Designing an antibody against a helix-turn-helix regulator

How can an antibody grip a surface that mixes aromatic rings, charged side chains and polar loops? That is the problem at this site on a helix-turn-helix transcriptional regulator from Bacillota. Rings offer nonpolar surface to cover, while polar groups need new partners when they lose their water. All structures and binding effects here are computer predictions, with nothing measured.

Target: MKPRTWLKDYRSHFNYTQNDMAELLGIAVTTYASYEQGHRTPKVSSAKRYAQKMNINWSYFFTDDVRISYHNNKKEVTA

Starting antibody Fv: VH: QVQLQESGPGLVAPSQSLSITCTVSGFSLTQYIINWVRQPPGKGLEWLGMINQFGRTSYNSALKSRLSISKDNSKSQVFLKMNSLHTDDTARYYCARLDLFYFQYWGQGTTLTVSS VL: DIVLTQSPASLSASVGETVTITCRASGNIYGILAWYQQKQGKSPQLLVYSASNLADGVPSRFSGSGSGTQYSLKINSLQPEDFGSYYCQHLSSPITTFGGGTKLEIK

Backbone model:
């Protein structure tokens, strides 16, 4: 599986570790690490919650060559 | 209502240390990153450093050896400390809340004068 | 570290004119750029975020544009309240950088 390097890029902007990301998203660090390495993919409903907290487009979790476009969360809220 | 307010000593002698406090209200320091920015009289904005929700810091590389940022989440306070002050450190010091990649909320700033 | 170079450093213009201020990045910043206005004696105020989005309450005569390493702030039909200083800003890994500023003065 292809690593989601955009996740590592995202967290580096804020000096977050994988543990910090896991805490931010409310998930186990092993689960977060598997998303970052591309071994697992979150369900759409989970991706939407994570994207809200991260202020990003939830579709990035399902897109291979993600490059940039960080958005204000208020513009991306779908629920 | 989101507010940030800086407080500091106003006047400090060279070679001494600075301590400035940013008191926040309307949000939790466990959920937001706070940055410090200064502005010498008549000059531009200079980023000093930040502290994230988890207490990790990052600093302006030119000033890193003299800077320390810390916080007390329970008191809603962020602290900027700077050692070995020069007259060039005379500036208005701001704290600002980071929202995504930008600063929507700023304190009004507090002036530090470094003078013998 | 990304360096932001603003130009011009100062600019004189008349009410009603249109002006453009530029910000050049030393490397690709992928649209992660904000513009701030600072009036004399006041804190900076966010004008534009993500290169082209106006912050709440900012008049439509302001617009931001650009991509890659080249960004611009345009002010159409200058008003008296628009005179002051303007700064661009970028956040990368987790270093924040400001441009050197542009002082916009009345002619």
């Amino acid at each position: 599986m292809k690593p989601r390097t955009w996740l590592k890029d995202y967290r580096s902007h804020f000096n977050y570790t994988q543990n910090d990301m896991a805490e931010l998203l409310g998930i186990a660090v092993t689960t977060y690490a598997s998303y970052e390495q591309g071994h697992r993919t979150p369900k759409v409903s989970s991706a939407k919650r994570y994207a809200q907290k991260m202020n990003i487009n939830w579709s990035y979790f399902f897109t291979d060559d993600v490059r940039i476009s960080y958005h204000n969360n208020k513009k991306e809220v779908t629920a | 209502q989101v507010q940030l307010q800086e407080s500091g000593p106003g006047l400090v002698a060279p070679s001494q240390s600075l301590s400035i406090t940013c008191t926040v209200s309307g949000f939790s320091l466990t959920q937001y990153i706070i940055n410090w920015v200064r502005q010498p009289p008549g000059k531009g904005l200079e980023w000093l450093g930040m502290i994230n929700q988890f207490g990790r810091t990052s600093y302006n590389s030119a000033l890193k050896s003299r800077l320390s940022i810390s916080k007390d989440n329970s008191k809603s306070q962020v602290f900027l400390k700077m050692n070995s002050l020069h007259t060039d450190d005379t500036a208005r010091y701001y704290c600002a809340r980071l929202d995504l990649f930008y600063f929507q909320y700023w304190g009004q700033g507090t002036t530090l004068t470094v003078s013998s | 570290d990304i360096v932001l170079t603003q130009s011009p450093a100062s600019l004189s213009a008349s009410v009603g004119e249109t002006v453009t201020i530029t910000c050049r990045a030393s490397g690709n910043i992928y649209g992660i750029l904000a513009w701030y206005q600072q009036k004399q004696g006041k804190s900076p105020q966010l004008l534009v975020y993500s290169a082209s989005n106006l912050a709440d309450g900012v008049p439509s005569r302001f617009s931001g544009s650009g991509s890659g390493t080249q960004y611009s702030l345009k002010i159409n039909s200058l008003q008296p309240e628009d005179f002051g200083s303007y700064y661009c800003q970028h956040l990368s890994s987790p270093i924040t950088t400001f441009g050197g500023g542009t002082k916009l003065e009345i002619k």

Numbering is sequential along each chain. Antibody residues are marked heavy or light, and all others belong to the target. The site spans helical residues 12 to 14, Asp20, Glu23 and Met54, and loop residues 15 to 17, Asn55 and 67 to 72. Each trial modifies the running best, initially the starting design, and is compared with it.

Trial 1. Heavy Phe101 in CDR-H3 lies against His13, Phe14 and Tyr70. What does heavy p.Phe101Leu do?

Result: It ranks lower and is dropped. Leucine keeps the same neighbors, so the cause may lie elsewhere: despite some new contacts, heavy Ile33 loses Tyr16, heavy Met50 loses Phe14 and light Ile32 loses Tyr70.

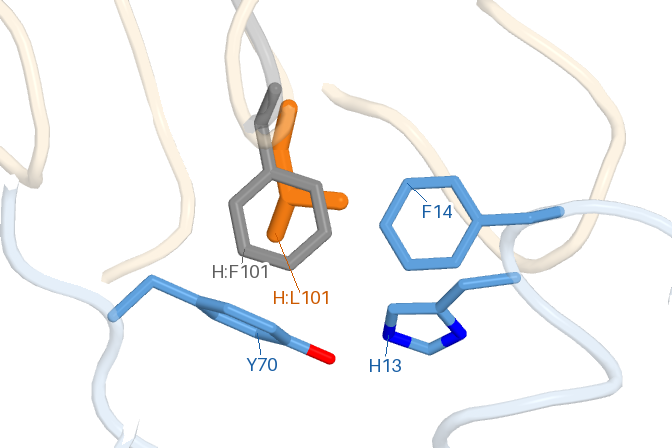
Heavy p.Phe101Leu beside His13, Phe14 and Tyr70, with the old side chain gray, the new one orange and target residues blue. The close-ups each come from a single predicted structure, whose polar contacts are dashed; some don't hold up in repeat predictions, and the text doesn't count them.

Trial 2. Heavy Tyr102 has no steady contact, while in CDR-L3 light Ser92 grazes His13 and light Ser93 grazes Ser12 and His13. How do heavy p.Tyr102Phe, light p.Ser92Lys and light p.Ser93Thr fare together?

Result: The variant underperforms badly in silico and is discarded. No reliable binding arrangement emerges, so neither a mechanism nor a culprit can be identified.

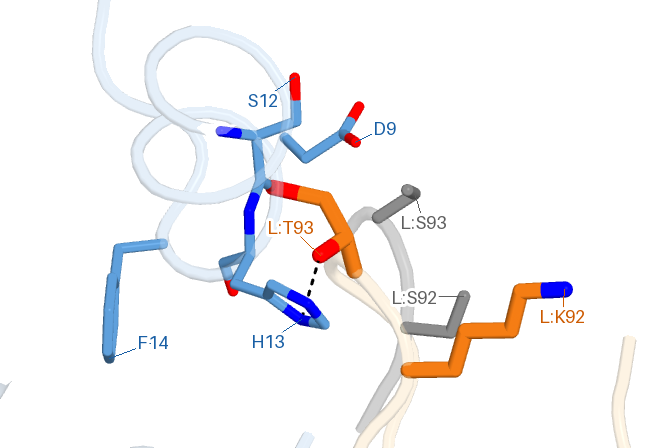
Light p.Ser92Lys and p.Ser93Thr near Ser12, His13 and Phe14.

Trial 3. Heavy Leu100 in CDR-H3 rests on Tyr70. What follows from heavy p.Leu100Phe?

Result: The swap is computed to be favorable and enters the running best. Phenylalanine meets Asn55 and Asn73 instead, suggesting that a larger, flat side chain reaches more loop surface.

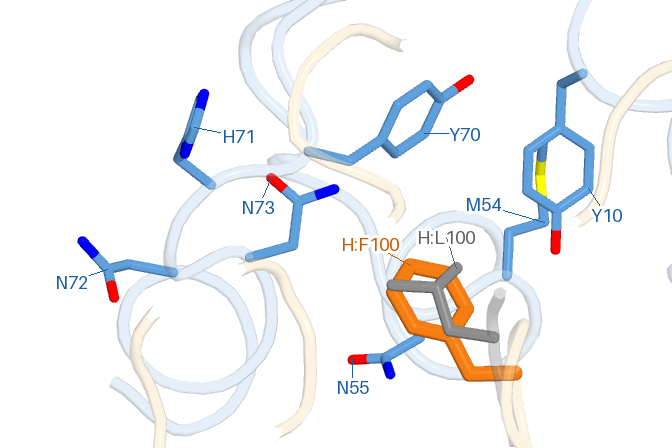
Heavy p.Leu100Phe among Asn55, Tyr70 and Asn73.

Trial 4. Light Pro94 in CDR-L3 touches Phe14 and Asn15. What is the effect of light p.Pro94Ala?

Result: The modelled interaction gets stronger, and the swap is kept. Alanine still touches Asn15 and forms backbone-to-backbone hydrogen bonds with Ser12 and His13. Unlike proline it has a backbone NH, which probably helps it pair with this helix end. Light Ser50 also gains a backbone bond with Asn72.

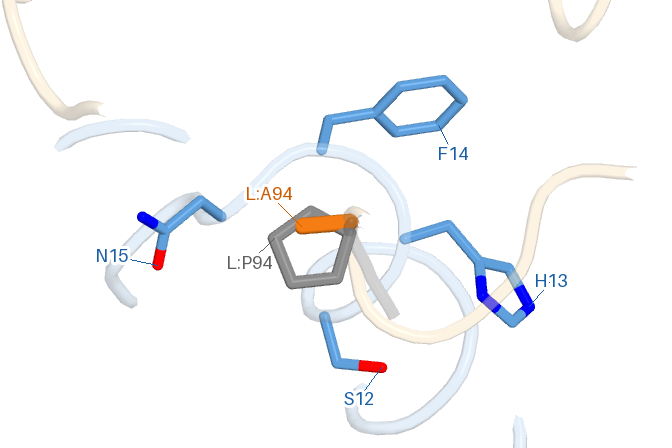
Light p.Pro94Ala beside Ser12, His13, Phe14 and Asn15.

Trial 5. Light Ser93 now hydrogen-bonds to His13 through its backbone. Does light p.Ser93Asn matter?

Result: The ranking is essentially unchanged, and serine stays. Asparagine makes the same bond, as expected when the main chain supplies it.

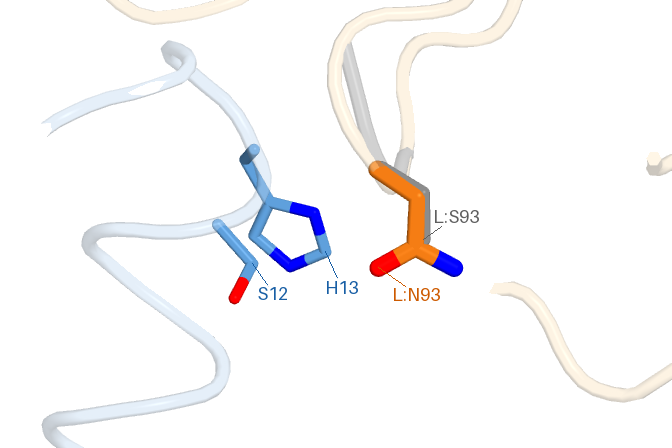
Light p.Ser93Asn near Ser12 and His13.

Trial 6. Heavy Met50 in CDR-H2 only brushes Phe14 and Asn15. What happens with heavy p.Met50Trp?

Result: The swap is computed to be unfavorable and is not kept. Tryptophan presses on both residues, but heavy Asn52 loses its bond to the Asn15 backbone, heavy Arg56 loses Thr17 and light Ser50 loses its Asn72 bond. The rigid ring may displace its neighbors.

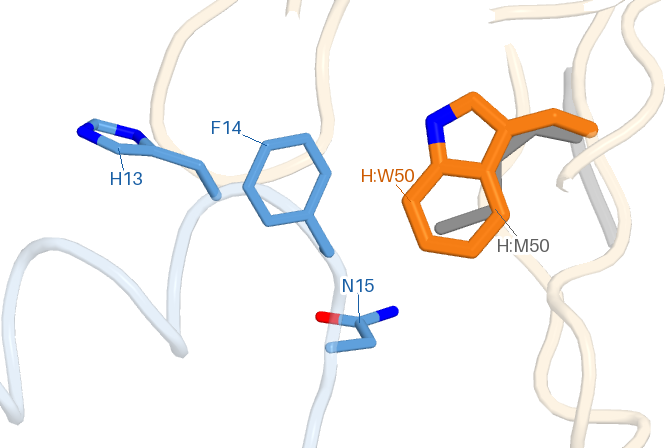
Heavy p.Met50Trp beside Phe14 and Asn15.

Trial 7. Heavy Asn52 bonds to the backbone of Phe14 and Asn15 and touches Tyr16. Heavy Phe54 covers Tyr16, Asp20, Glu23 and Leu24, and heavy Phe100 covers Asn55, Tyr70 and Asn73. What comes of combining heavy p.Asn52Gly, p.Phe54Thr and p.Phe100Ser?

Result: The variant ranks far lower and is dropped. Its placement on the target is too uncertain to read. Removing an amide and two rings together plausibly leaves too little grip.

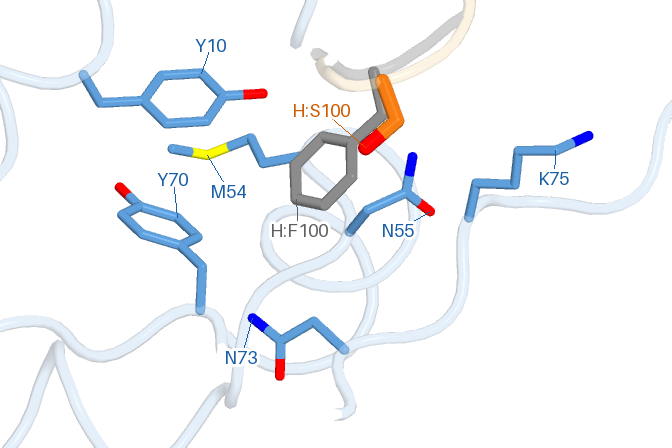
Heavy p.Phe100Ser near Asn55, Tyr70 and Asn73, with the variant laid onto the earlier pose.

Trial 8. Heavy Ile33 in CDR-H1 contacts Phe14 and Tyr16, heavy Arg56 contacts Asn15 and Thr17 and forms a salt bridge with Asp20, and light Ala51 skims His71. How do heavy p.Ile33His, heavy p.Arg56Lys and light p.Ala51Met perform?

Result: The modelled interaction gets much weaker, so none is kept. Histidine retains its neighbors and adds a hydrogen bond to Tyr16, methionine finds no steady partner, and lysine loses the salt bridge. Arginine's longer reach and broad charged group may suit Asp20 better, though that swap is not isolated.

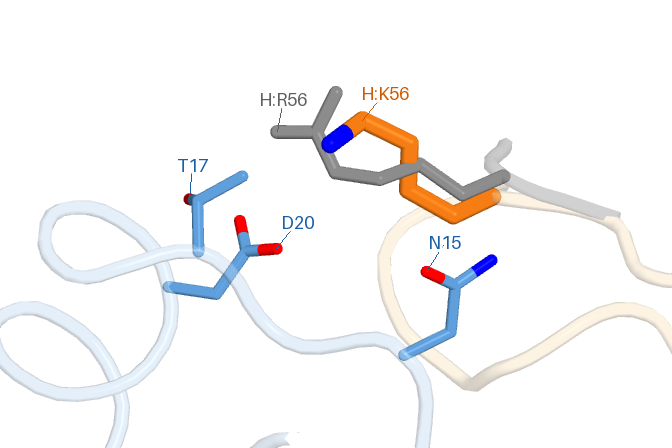
Heavy p.Arg56Lys beside Asn15, Thr17 and Asp20.

Trial 9. Heavy Tyr32 has no steady contact, heavy Phe100 meets Asn55, Tyr70 and Asn73, and heavy Phe101 meets His13, Phe14 and Tyr70. What do heavy p.Tyr32Ala, p.Phe100Trp and p.Phe101Ser do together?

Result: The variant outperforms the running best in silico and replaces it. The antibody shifts on the target. Tryptophan spreads over Asn55, Tyr70, His71 and Asn72, and its backbone bonds to His13. Serine hydrogen-bonds with the Tyr70 backbone, alanine makes no steady contact, and heavy Tyr102 and light Tyr49 reach His71. A broad ring beside a small polar residue may fit this loop well, but the credit belongs to the set.

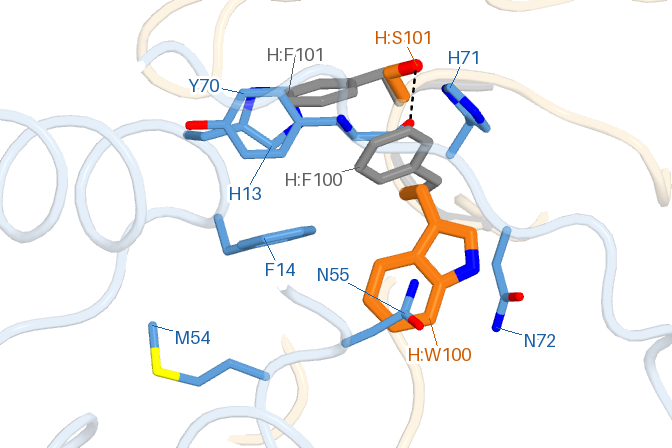
Heavy p.Phe100Trp and p.Phe101Ser among His13, Asn55 and Tyr70 to Asn72, with the old binder laid onto the new pose.

Trial 10. Heavy Ile33 touches Phe14, heavy Phe54 touches Tyr16, Asp20 and Glu23, and heavy Tyr102 touches His71. What is the outcome of heavy p.Ile33Val, p.Phe54Leu and p.Tyr102Phe?

Result: The set is computed to be strongly unfavorable and is discarded. The pose moves: valine keeps Phe14, but leucine loses Glu23 and phenylalanine leaves His71. Heavy Gln53 also stops packing on Tyr16, and heavy Leu98 on Phe14. Trimming several side chains probably loosens the fit.

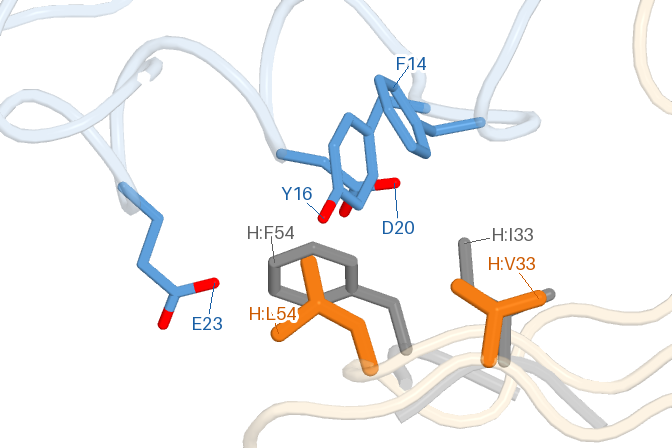
Heavy p.Phe54Leu and p.Ile33Val near Phe14, Tyr16, Asp20 and Glu23.

Trial 11. Heavy Trp100 spans Asn55 and Tyr70 to Asn72, light Tyr30 in CDR-L1 leans on Arg67, and light Ala94 bonds with Ser12 and His13. Where do heavy p.Trp100Leu, light p.Tyr30Gly and light p.Ala94Pro rank?

Result: They rank lower and are dropped. Leucine loses Tyr70 and His71, glycine hardly reaches Arg67, and proline gives up the backbone bonds. Heavy Ser101 also lets go of Tyr70. Any of these losses could contribute.

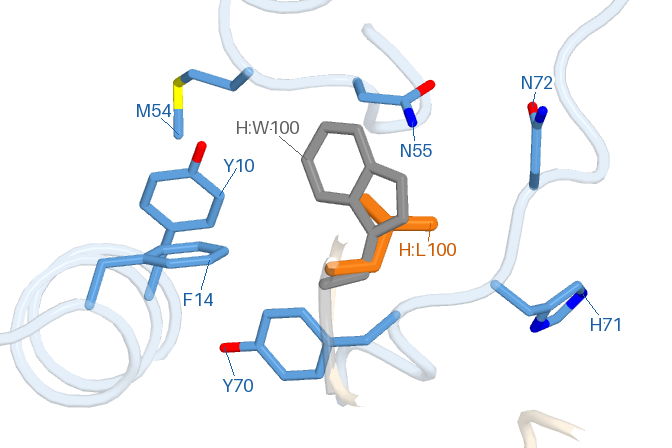
Heavy p.Trp100Leu among Asn55, Tyr70, His71 and Asn72.

Trial 12. With light Tyr30 resting on Arg67, what does light p.Tyr30Ile do alone?

Result: It underperforms in silico, and tyrosine stays. Isoleucine only grazes Arg67, probably because a branched aliphatic group lacks the flat face that an aromatic ring offers arginine.

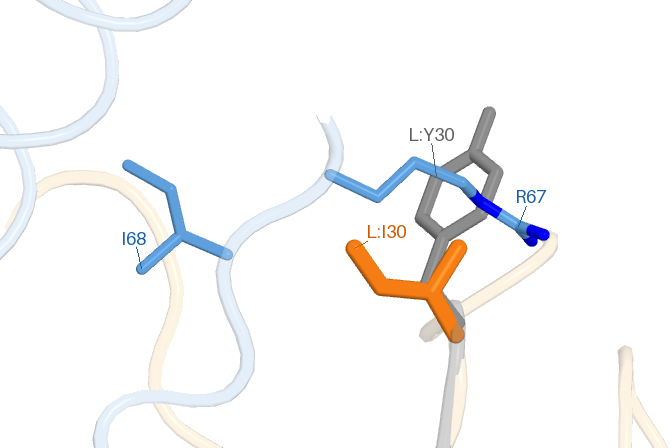
Light p.Tyr30Ile near Arg67 and Ile68.

Trial 13. At that same Arg67 contact, how does light p.Tyr30Phe compare?

Result: The swap is computed to be roughly neutral and is not adopted. Phenylalanine still lies against Arg67, so the hydroxyl appears dispensable.

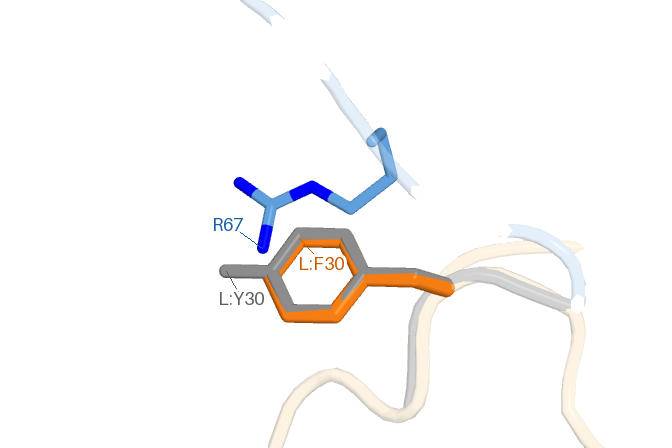
Light p.Tyr30Phe beside Arg67.

Trial 14. Heavy Arg97 in CDR-H3 has no steady target partner. What does heavy p.Arg97Gln change?

Result: The modelled interaction stays about the same, and arginine remains. Glutamine has no steady partner either. Heavy Trp100 gains a Tyr10 contact and an Asn72 bond while heavy Ser101 loses its backbone-to-backbone bond with Tyr70, changes that may cancel.

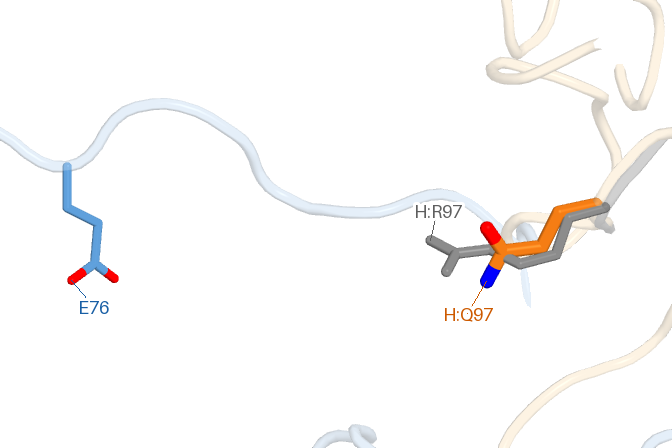
Heavy p.Arg97Gln with target Glu76.

Trial 15. Heavy Trp100 covers Asn55 and Tyr70 to Asn72, heavy Ser101 bonds with the Tyr70 backbone, and light Ser93 brushes Ser12 and His13. What about heavy p.Trp100Ser, heavy p.Ser101His and light p.Ser93Asn?

Result: The modelled interaction gets weaker, and the running best stands. In a shifted pose, histidine bonds to His13 and touches Phe14, and asparagine bonds to Ser12. Serine makes only glancing contact, however, and the hold on Tyr70 and His71 slips. The new bonds apparently do not repay that loss.

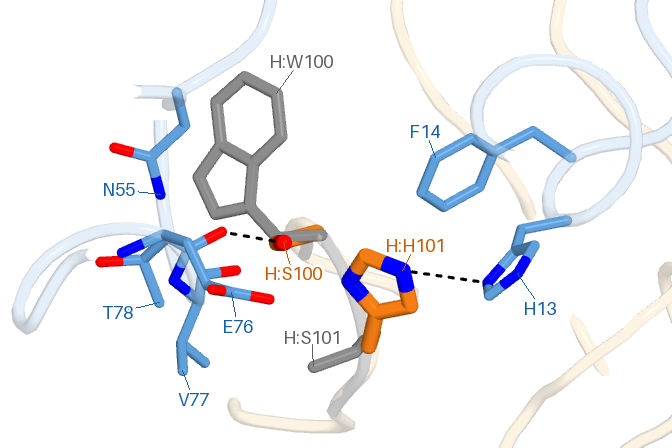
Heavy p.Trp100Ser and p.Ser101His near His13, Phe14 and Asn55, with the old binder laid onto the new pose.

Trial 16. Heavy Trp100 bonds to His13 through its backbone and covers Asn55 and Tyr70 to Asn72. How does heavy p.Trp100Val fare alone?

Result: It ranks lower and is not kept. Valine retains the His13 bond but packs only against Tyr70. Heavy Ser101 trades its Tyr70 bonds for one to His13, and heavy Tyr102 loses His71. The large ring thus seems both to cover the target and to position its neighbors.

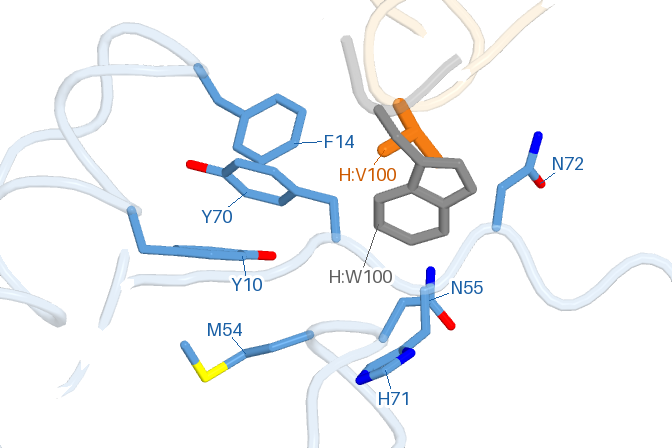
Heavy p.Trp100Val among Asn55, Tyr70, His71 and Asn72.

Trial 17. Light Tyr30 still lies on Arg67. What is the effect of light p.Tyr30Trp?

Result: The two designs perform about equally in silico, and tyrosine is retained. Tryptophan keeps the Arg67 contact, suggesting that having a ring matters more than its size.

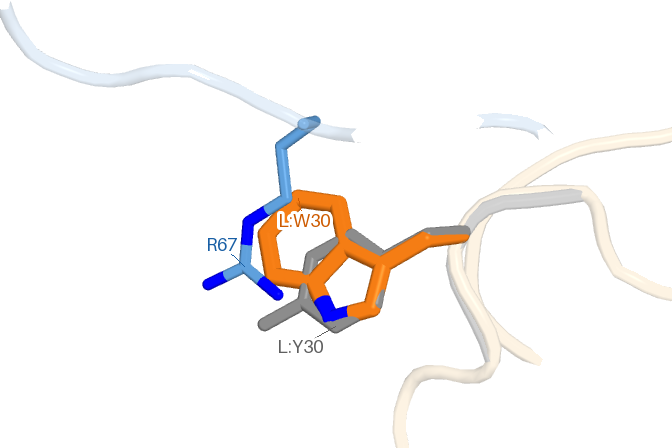
Light p.Tyr30Trp beside Arg67.

The overall best is the design from trial 9, carrying heavy p.Tyr32Ala, p.Leu100Trp and p.Phe101Ser with light p.Pro94Ala. It ranks far higher than the start, and its interface is predicted with confidence.

Final design: VH: QVQLQESGPGLVAPSQSLSITCTVSGFSLTQAIINWVRQPPGKGLEWLGMINQFGRTSYNSALKSRLSISKDNSKSQVFLKMNSLHTDDTARYYCARLDWSYFQYWGQGTTLTVSS VL: DIVLTQSPASLSASVGETVTITCRASGNIYGILAWYQQKQGKSPQLLVYSASNLADGVPSRFSGSGSGTQYSLKINSLQPEDFGSYYCQHLSSAITTFGGGTKLEIK

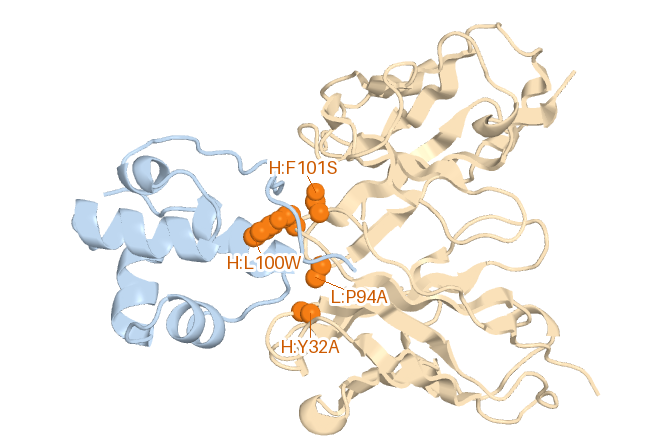
The whole final complex, with the target pale blue, the binder pale orange and side chains that differ from the start as orange spheres.

For this target, the predictions favor a large aromatic at heavy 100 to cover Asn55 and Tyr70 to Asn72. In the best design it is tryptophan, flanked by a small polar heavy Ser101 that bonds to the Tyr70 backbone, with heavy Tyr102 on His71. They also favor a free backbone NH at light 94, facing Ser12 and His13, and an aromatic ring at light 30 against Arg67.

The rest of the modelled grip comes largely from heavy Ile33 and Leu98 on Phe14, heavy Asn52 and Gln53 hydrogen-bonding along Phe14 to Tyr16, heavy Phe54 over Tyr16, Asp20 and Glu23, and heavy Arg56 paired with Asp20. Evidence for keeping these comes only from contacts and combined swaps. The predictions argue against tryptophan at heavy 50, proline at light 94, small or aliphatic residues at heavy 100 and light 30, and trimming several interface side chains at once.